# Fitting a nanobody to a SiaC family protein

The surface this nanobody covers spans strands, loops and parts of helices, with acidic side chains scattered around a patch of tyrosine, alanine and proline. It belongs to a SiaC family regulatory phosphoprotein domain-containing protein from Salinivirgaceae.

Target sequence: MSIYIHEPTSDLPSITLDSRTGTFEIGGTSFPEDAHEFFKPVLEWIDEFMEDPLDELCLCFKLTYYNTSSSKIIHTIFEKFEELYDKGYAITIEWYHDAEDEDMYESGLAYKERIDIPFEIIEM

Starting nanobody sequence: QVQLQESGGGLVQPGGSLRLSCAASGSIVSIYMMGWYRQPPGKQREWVATILSSGRLRYADSVKGRFAISRDNAKNTVYLQMNDLKPEDTAVYYCNAIRKGAKSWGQGTQVTVSS

This is the structural model for those sequences.
């Protein structure tokens, strides 16, 4: 179990998954042509991490845009970590938005209403 | 098993304050975090505030600057100081605790903010 890093492009997000610190960060723009294929290594990394997770974890979302297929993947990621949260792991979520980005703020609110994990919405 | 008992709820006018308490007992040594959730009338339960075993504090956006979570380790009790209360803070407040292998909830305490 190691670090997974994806460097951002204009259409693809930055991704840092670090099993040593328990910090999972996704940021930038997510507009992949095939979200399932693009995120497959991310989901596989998470599944492997969940076999021996850290006791405390932070998921950080710093997205400026994402499409519908990425939204489904984000929901899948939240479902996986809710399973872990229900098993007694200390998980927190930070959802960032630019001050003028009402759409990203409302997107965070929508996810927050559907999950039990402590979910902080943070203005950048 | 961790047992949680909330107290301190009640009726208060807008602008007032209340302090909730959540006393933990049982297998408390391995608690990683404790927190407060609330369920407003007719709505789903929502997260309010969390204190981690590291001492880090987290707050929902709607309560930042008005609510403060704290812990008294000697009493195994977590507190929620609620200031500048508003009618929209009306809810049943639940305490929870996360320990290795388990998540526990209290039975809840009613907070009503009305003029």
């Amino acid at each position: 179990m190691s670090i997974y890093i994806h460097e951002p492009t204009s259409d693809l997000p930055s991704i840092t998954l670090d099993s040593r610190t328990g910090t999972f960060e996704i940021g930038g723009t997510s507009f992949p042509e095939d979200a399932h294929e693009f995120f497959k290594p991310v989901l596989e990394w998470i599944d492997e991490f969940m076999e021996d997770p850290l006791d405390e974890l932070c998921l950080c979302f710093k997205l400026t845009y994402y499409n519908t297929s990425s939204s489904k993947i984000i929901h899948t990621i939240f479902e996986k970590f809710e399973e872990l949260y229900d098993k007694g792991y200390a998980i927190t979520i930070e959802w960032y938005h630019d001050a003028e980005d009402e759409d990203m703020y409302e997107s965070g609110l929508a996810y927050k209403e559907r999950i039990d994990i402590p979910f902080e919405i943070i203005e950048m | 098993q961790v047992q949680l008992q909330e107290s301190g709820g009640g009726l208060v006018q807008p602008g007032g304050s209340l302090r909730l308490s959540c006393a933990a007992s049982g297998s408390i040594v391995s608690i990683y975090m404790m927190g407060w959730y609330r369920q407003p009338p007719g709505k789903q339960r929502e997260w309010v505030a969390t204190i981690l075993s590291s001492g880090r504090l987290r707050y929902a956006d709607s309560v930042k600057g008005r609510f403060a979570i704290s812990r008294d380790n000697a009493k195994n009790t977590v507190y929620l100081q609620m200031n500048d209360l508003k009618p929209e803070d009306t809810a049943v407040y639940y305490c929870n605790a996360i320990r290795k292998g388990a998540k526990s909830w209290g039975q809840g305490t009613q907070v009503t903010v009305s003029s």

Residues are numbered sequentially along each chain, not by an antibody scheme. All structures and binding changes here are computed predictions, not measurements.

## Glutamine in place of Gly101

In the binder's CDR3 loop, Gly101 forms a backbone-to-backbone hydrogen bond with the target's Lys87. What does glutamine do here?

Result: The mutant is expected to be a weaker binder, so the starting design stays. It has no reliable modelled placement, perhaps because the loop needs glycine's flexibility or small size.

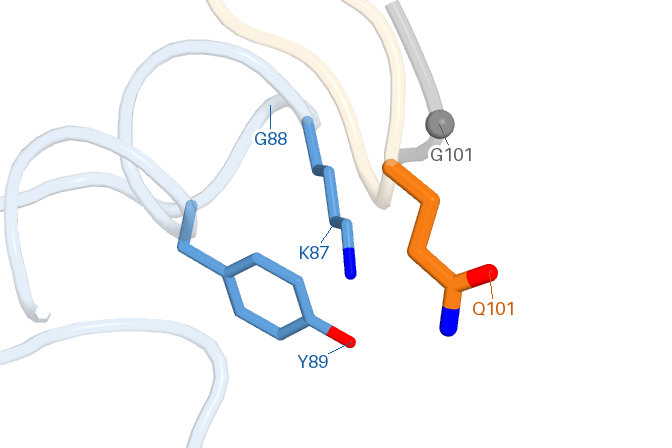
Glutamine (orange) in place of Gly101 (gray), with the target's Lys87, Gly88 and Tyr89 in blue. In every panel, a dashed line is a polar contact in that particular model; the text goes by what most predictions agree on, which may be fewer bonds.

## Tyrosine in place of Arg58

Arg58 in CDR2 forms salt bridges with Glu94 and Glu120 on the target's strands. How does a neutral tyrosine compare?

Result: A large predicted gain makes this the current lead. Tyr58 lies against the target's Thr92, Glu94 and Glu120 and hydrogen-bonds to Glu94. The binder's Arg56 now pairs with Glu94, while its Tyr59 and Asp61 bond to the target's Glu120 and Tyr105. The ring probably helps seat this side of the nanobody, outweighing contacts lost by the binder's Leu52 and Gly101.

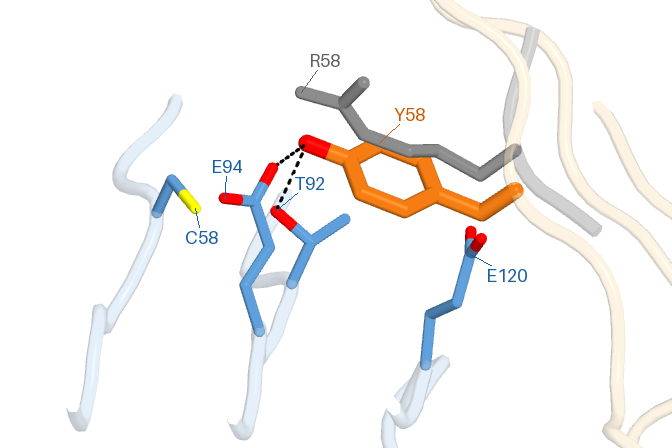
Tyrosine in place of Arg58, with the target's Thr92, Glu94 and Glu120.

## Asparagine in place of Tyr32, tyrosine in place of Met33, phenylalanine in place of Asn96

In CDR1, Tyr32 hydrogen-bonds to the target's Asp55 and Met33 rests on its Ala90. Asn96 in CDR3 grazes the target's Tyr85. What happens when the first shrinks and the others become aromatic?

Result: The mutations are predicted to destabilize the complex greatly and are dropped. The docking is uncertain. The new rings may crowd the interface, but no single mutation can be blamed.

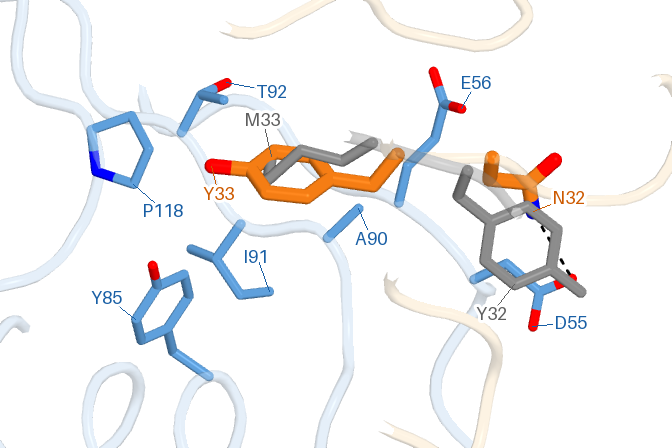
Asparagine in place of Tyr32 and tyrosine in place of Met33, with the target's Asp55, Tyr85 and Ala90.

## Phenylalanine in place of Tyr58, threonine in place of Tyr59, glutamine in place of Lys103

In CDR2, Tyr58 bonds to the target's Glu94, and the Tyr59 backbone to its Glu120. Lys103 in CDR3 pairs with the target's Asp86. How do the three replacements fare?

Result: They bring a large predicted loss and are discarded. Phe58 still touches the target's Thr92 and Glu120 but cannot bond to Glu94. Thr59 bonds instead to the target's Lys112, and Gln103 to its Asp86 backbone. The missing salt bridge may contribute, as may contacts lost by the binder's Asp61 and Lys64.

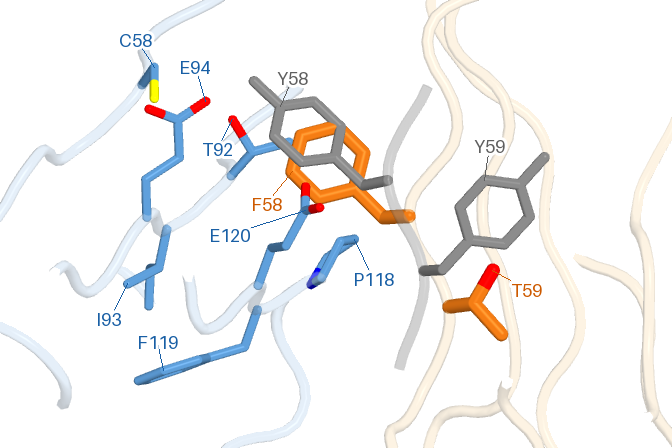
Phenylalanine in place of Tyr58 and threonine in place of Tyr59, with the target's Thr92, Glu94 and Glu120.

## Leucine in place of Met33 and Tyr58, valine in place of Ala102

The binder's Met33 touches the target's Ala90, and Tyr58 covers its Thr92, Glu94 and Glu120. Ala102 in CDR3 only brushes the target's Lys87 and Gly88. Do branched, nonpolar side chains suit these sites?

Result: The mutant is expected to be a stronger binder and becomes the current lead. Leu33 and Val102 keep their predecessors' partners, while Leu58 loses the target's Glu94. These contacts do not explain the gain.

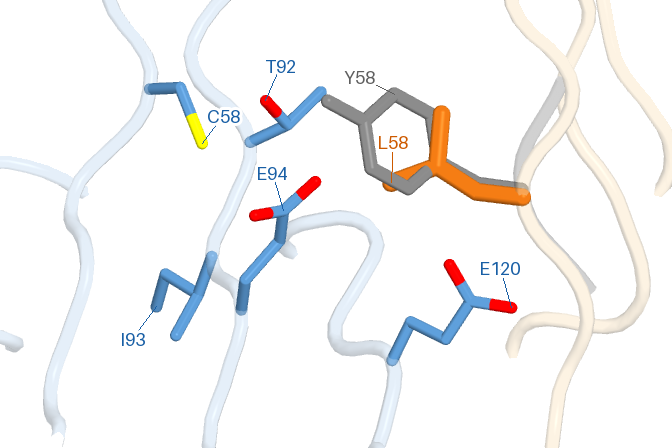
Leucine in place of Tyr58, with the target's Thr92, Glu94 and Glu120.

## Tyrosine in place of Leu58, arginine in place of Lys100

The binder's Leu58 sits against the target's Thr92 and Glu120, while Lys100 in CDR3 hardly reaches the target's Asp55 and Gly88. What follows from restoring the ring and lengthening the positive side chain?

Result: The pair is predicted to stabilize the complex, and both mutations are kept. Tyr58 hydrogen-bonds to the target's Thr92 and Glu94. Arg100 forms salt bridges with the target's Asp52 and Asp55, bonds to its Pro53 backbone and leans on its Tyr89. Arginine's broad charged tip seems suited to this acidic loop, though either mutation could drive the gain.

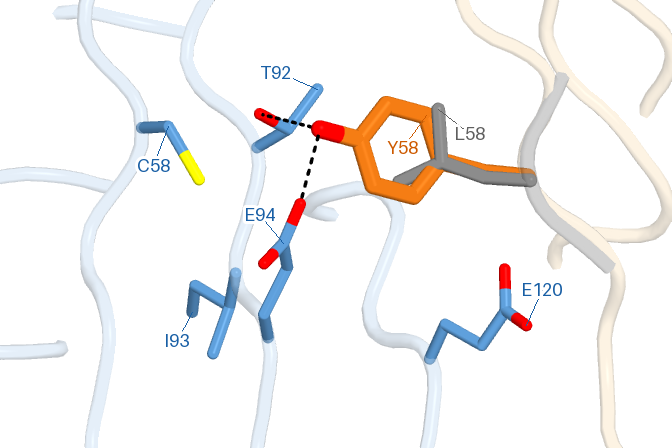
Tyrosine in place of Leu58, with the target's Thr92, Glu94 and Glu120.

## Valine in place of Ile98

Ile98 in CDR3 nestles among the target's Tyr85, Gly88, Tyr89 and Ala90. Does removing one carbon matter?

Result: The predicted loss is large, so isoleucine stays. Valine reaches the target's Gly88 and Tyr89 but not Tyr85 or Ala90, probably leaving this largely nonpolar patch underfilled.

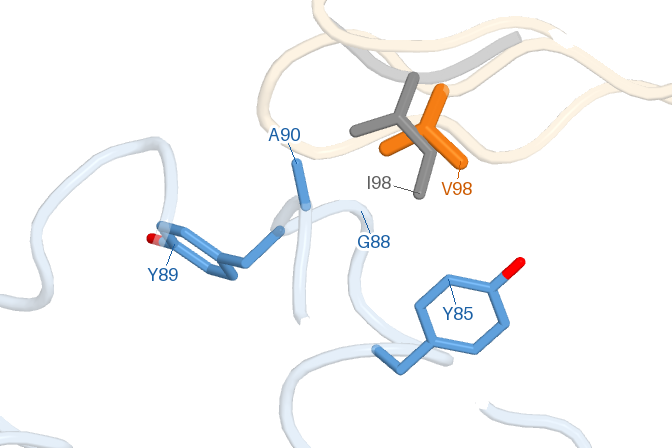
Valine in place of Ile98, with the target's Tyr85, Gly88, Tyr89 and Ala90.

## Methionine in place of Leu33

Leu33 in CDR1 contacts the target's Ala90. What does a return to methionine change?

Result: Predicted binding is about the same, and the current lead keeps leucine. Methionine touches the target's Pro118 as well as Ala90, but either nonpolar side chain appears adequate.

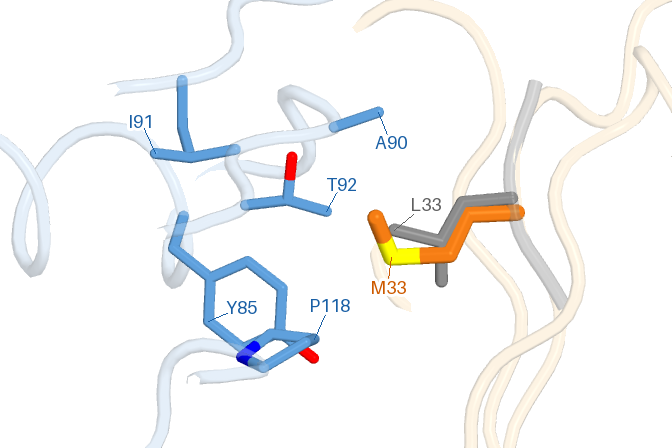
Methionine in place of Leu33, with the target's Ala90 and Pro118.

## Isoleucine in place of Tyr32, arginine in place of Tyr59

The binder's Tyr32 bonds to the target's Asp55, and the backbone of Tyr59 in CDR2 bonds to the target's Glu120. How do a nonpolar and a positive side chain serve instead?

Result: The mutant is expected to be a weaker binder and is set aside. Ile32 touches the target's Asp55, Glu56 and Ala90 without a hydrogen bond. Arg59 adds a salt bridge to Glu120, but the binder's Arg45 loses its own with the target's Asp116. The lost polar contacts may outweigh the new ones.

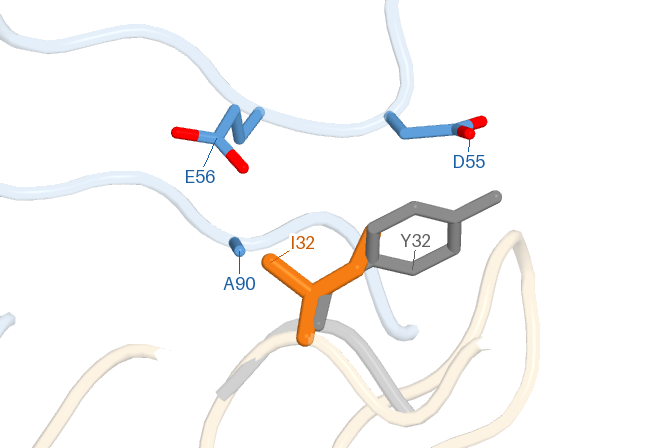
Isoleucine in place of Tyr32, with the target's Asp55, Glu56 and Ala90.

## Tryptophan in place of Gly101

In the current lead, the backbone of Gly101 bonds to that of the target's Gly88. What is the effect of adding a large ring?

Result: Tryptophan is predicted to destabilize the complex severely and is rejected. No dependable arrangement emerges. Together with the glutamine mutant, this suggests that the loop's close approach relies on glycine.

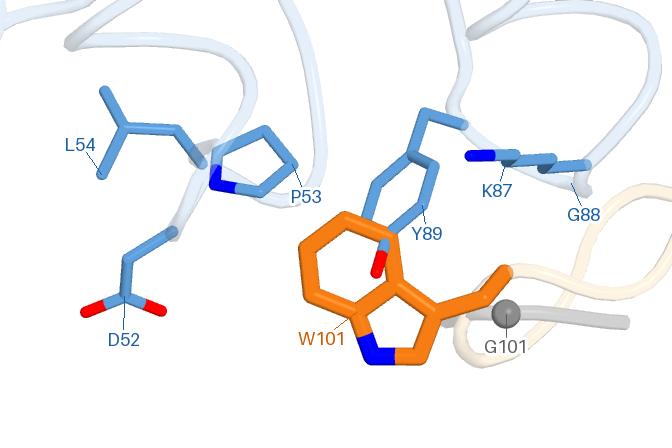
Tryptophan in place of Gly101, laid onto the earlier design's pose, with the target's Lys87, Gly88 and Tyr89.

## Valine in place of Ile98, serine in place of Val102

Within CDR3, Ile98 fills the patch around the target's Tyr85 and Ala90, while Val102 skims its Lys87 and Gly88. How does valine fare with a small polar residue nearby?

Result: A large predicted loss leaves the current lead unchanged. Ser102 gains a backbone hydrogen bond to the target's Lys87, but Val98 again misses Tyr85 and Ala90. The new bond apparently cannot make up for the shorter side chain.

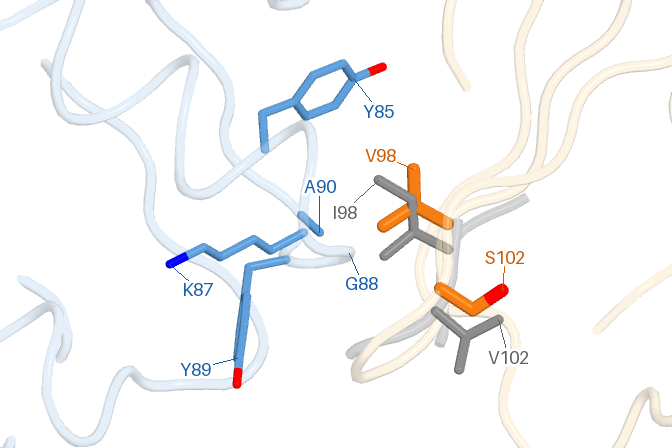
Valine in place of Ile98 and serine in place of Val102, with the target's Tyr85, Lys87 and Ala90.

## Proline in place of Tyr59

Tyr59 in CDR2 holds the target's Glu120 through a backbone hydrogen bond. What does proline do to the fit?

Result: This mutant is expected to be a much weaker binder and is not kept. Its position on the target is unresolved. Proline lacks an amide hydrogen and restricts the backbone, either of which could disrupt that bond.

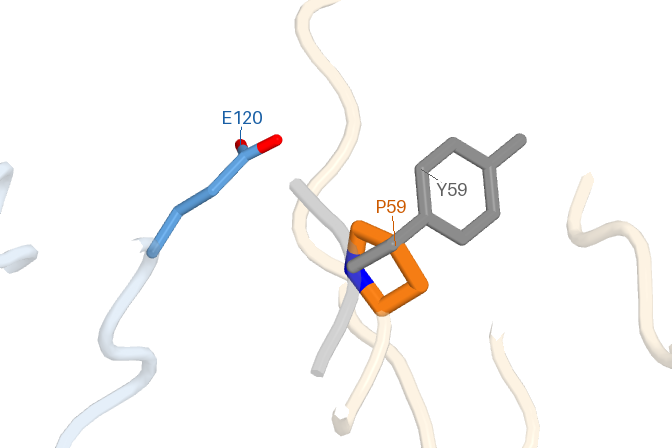
Proline in place of Tyr59, with the target's Glu120.

## Asparagine in place of Leu52, glutamine in place of Ile98

Leu52 in CDR2 lightly contacts the target's Glu56 and Thr92, and Ile98 in CDR3 covers its Tyr85 patch. Do polar amides suit these positions?

Result: The predicted loss is large, and neither is retained. The modelled contacts are unreliable. Burying a polar glutamine in that patch is plausibly costly, though asparagine may share the blame.

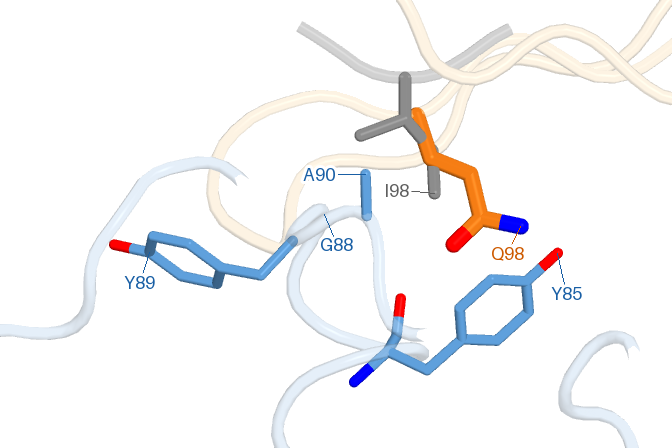
Glutamine in place of Ile98, laid onto the earlier design's pose, with the target's Tyr85, Tyr89 and Ala90.

## Isoleucine in place of Val102

Val102 in CDR3 makes only glancing contact with the target's Lys87 and Gly88. Does adding one carbon matter?

Result: Predicted binding is essentially unchanged, so valine stays. Isoleucine makes the same faint contacts, suggesting that the extra carbon adds little to the interface.

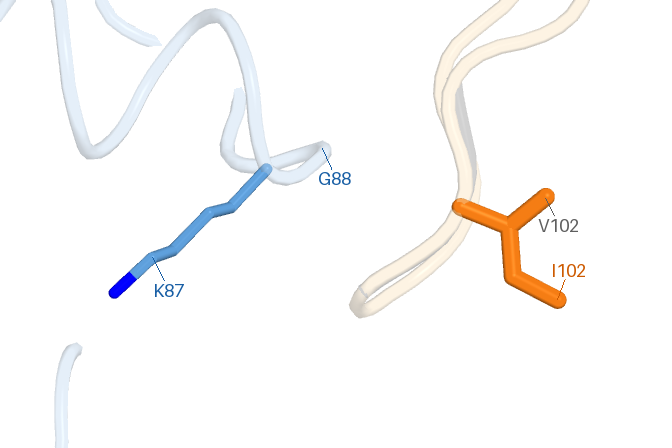
Isoleucine in place of Val102, with the target's Lys87 and Gly88.

## Histidine in place of Tyr58 and Tyr59, glutamine in place of Lys103

The two CDR2 tyrosines engage the target's Thr92, Glu94 and Glu120. The binder's Lys103 now forms salt bridges with the target's Asp86 and Asp116. What comes of smaller rings and a neutral amide?

Result: The combination is predicted to destabilize the complex sharply and is dropped. It cannot be placed with confidence. Reduced reach across the strands and the missing positive charge are both possible causes.

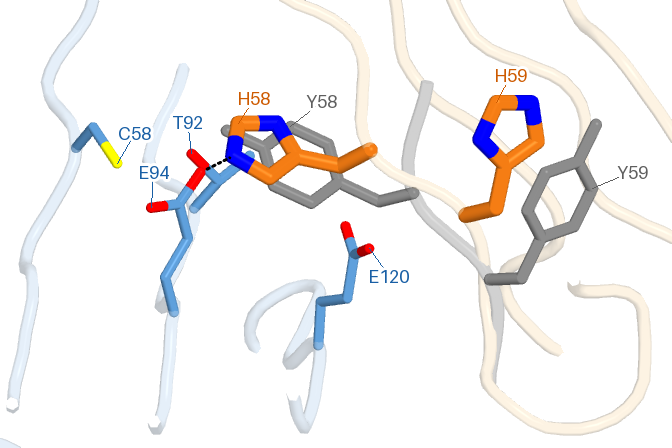
Histidine in place of Tyr58 and Tyr59, with the target's Thr92, Glu94 and Glu120.

## Leucine in place of Arg56

Arg56 in CDR2 forms a salt bridge with the target's Glu94. How does an uncharged leucine compare?

Result: Leucine gives a large predicted loss, so arginine remains. The mutant's binding geometry is uncertain, but losing the charge pair is the likely reason.

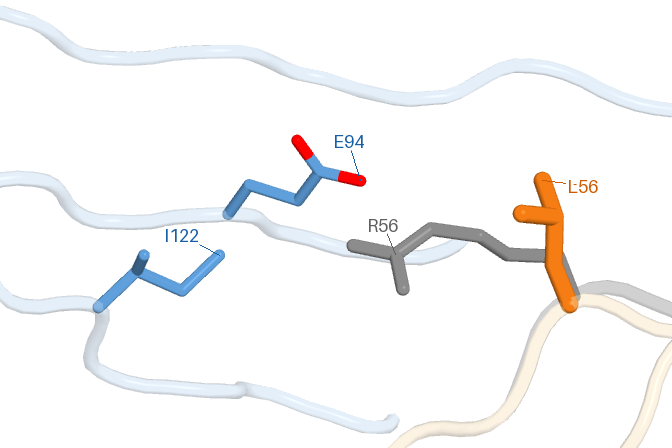
Leucine in place of Arg56, laid onto the earlier design's pose, with the target's Glu94 and Ile122.

## Proline in place of Tyr32, tryptophan in place of Leu33, asparagine in place of Val102

The binder's Tyr32 and Leu33 meet the target's Asp55 and Ala90, while Val102 in CDR3 grazes the target's Lys87 and Gly88. What happens when all three change?

Result: The mutant is expected to be a far weaker binder and is discarded. No trustworthy complex emerges. Proline may distort CDR1 and tryptophan may crowd it, but the three effects cannot be separated.

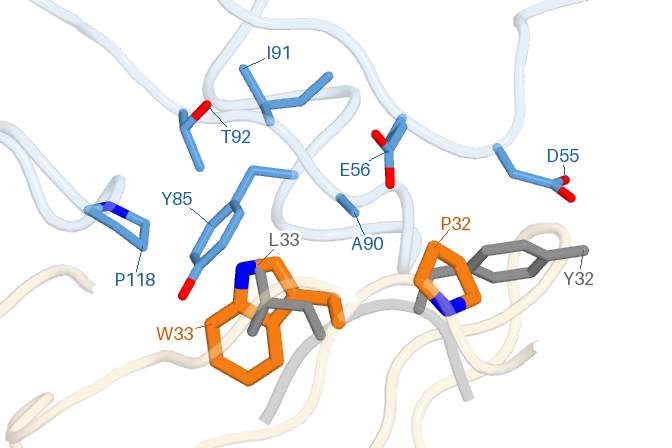
Proline in place of Tyr32 and tryptophan in place of Leu33, with the target's Asp55, Ala90 and Pro118.

## What does this target want from a binder?

The best design carries leucine in place of Met33, tyrosine in place of Arg58, arginine in place of Lys100 and valine in place of Ala102. It is expected to be a much stronger binder than the starting nanobody, and its modelled interface is confident.

Final sequence: QVQLQESGGGLVQPGGSLRLSCAASGSIVSIYLMGWYRQPPGKQREWVATILSSGRLYYADSVKGRFAISRDNAKNTVYLQMNDLKPEDTAVYYCNAIRRGVKSWGQGTQVTVSS

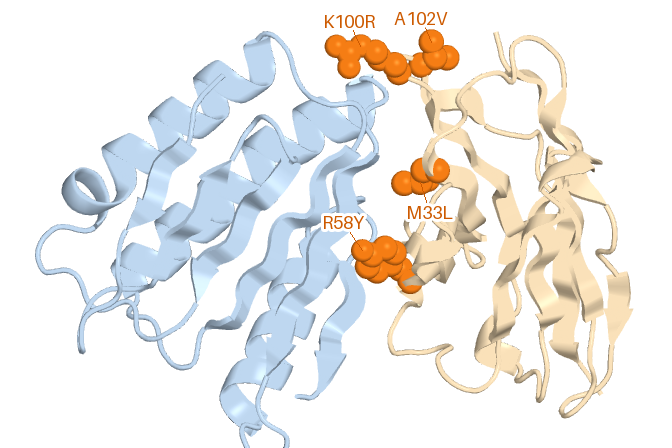
The final complex, with the target pale blue, the binder pale orange and side chains that differ from the start as orange spheres.

The predictions favor a well-filled nonpolar patch surrounded by partners for the target's acidic residues. The binder's Ile98 fills the space by the target's Tyr85 and Ala90. Over the strands, tyrosine at binder position 58 is strongly preferred to arginine, although leucine also appears in an improved mutant, and Arg56 supplies the charge for the target's Glu94. The binder's Tyr32, Arg100 and Lys103 also meet acidic partners, but their support comes only from combined mutations.

The predictions tolerate leucine or methionine at binder position 33, and valine or isoleucine at 102. They disfavor shortening Ile98, making Arg56 nonpolar, putting proline at 59 and giving Gly101 a sizeable side chain.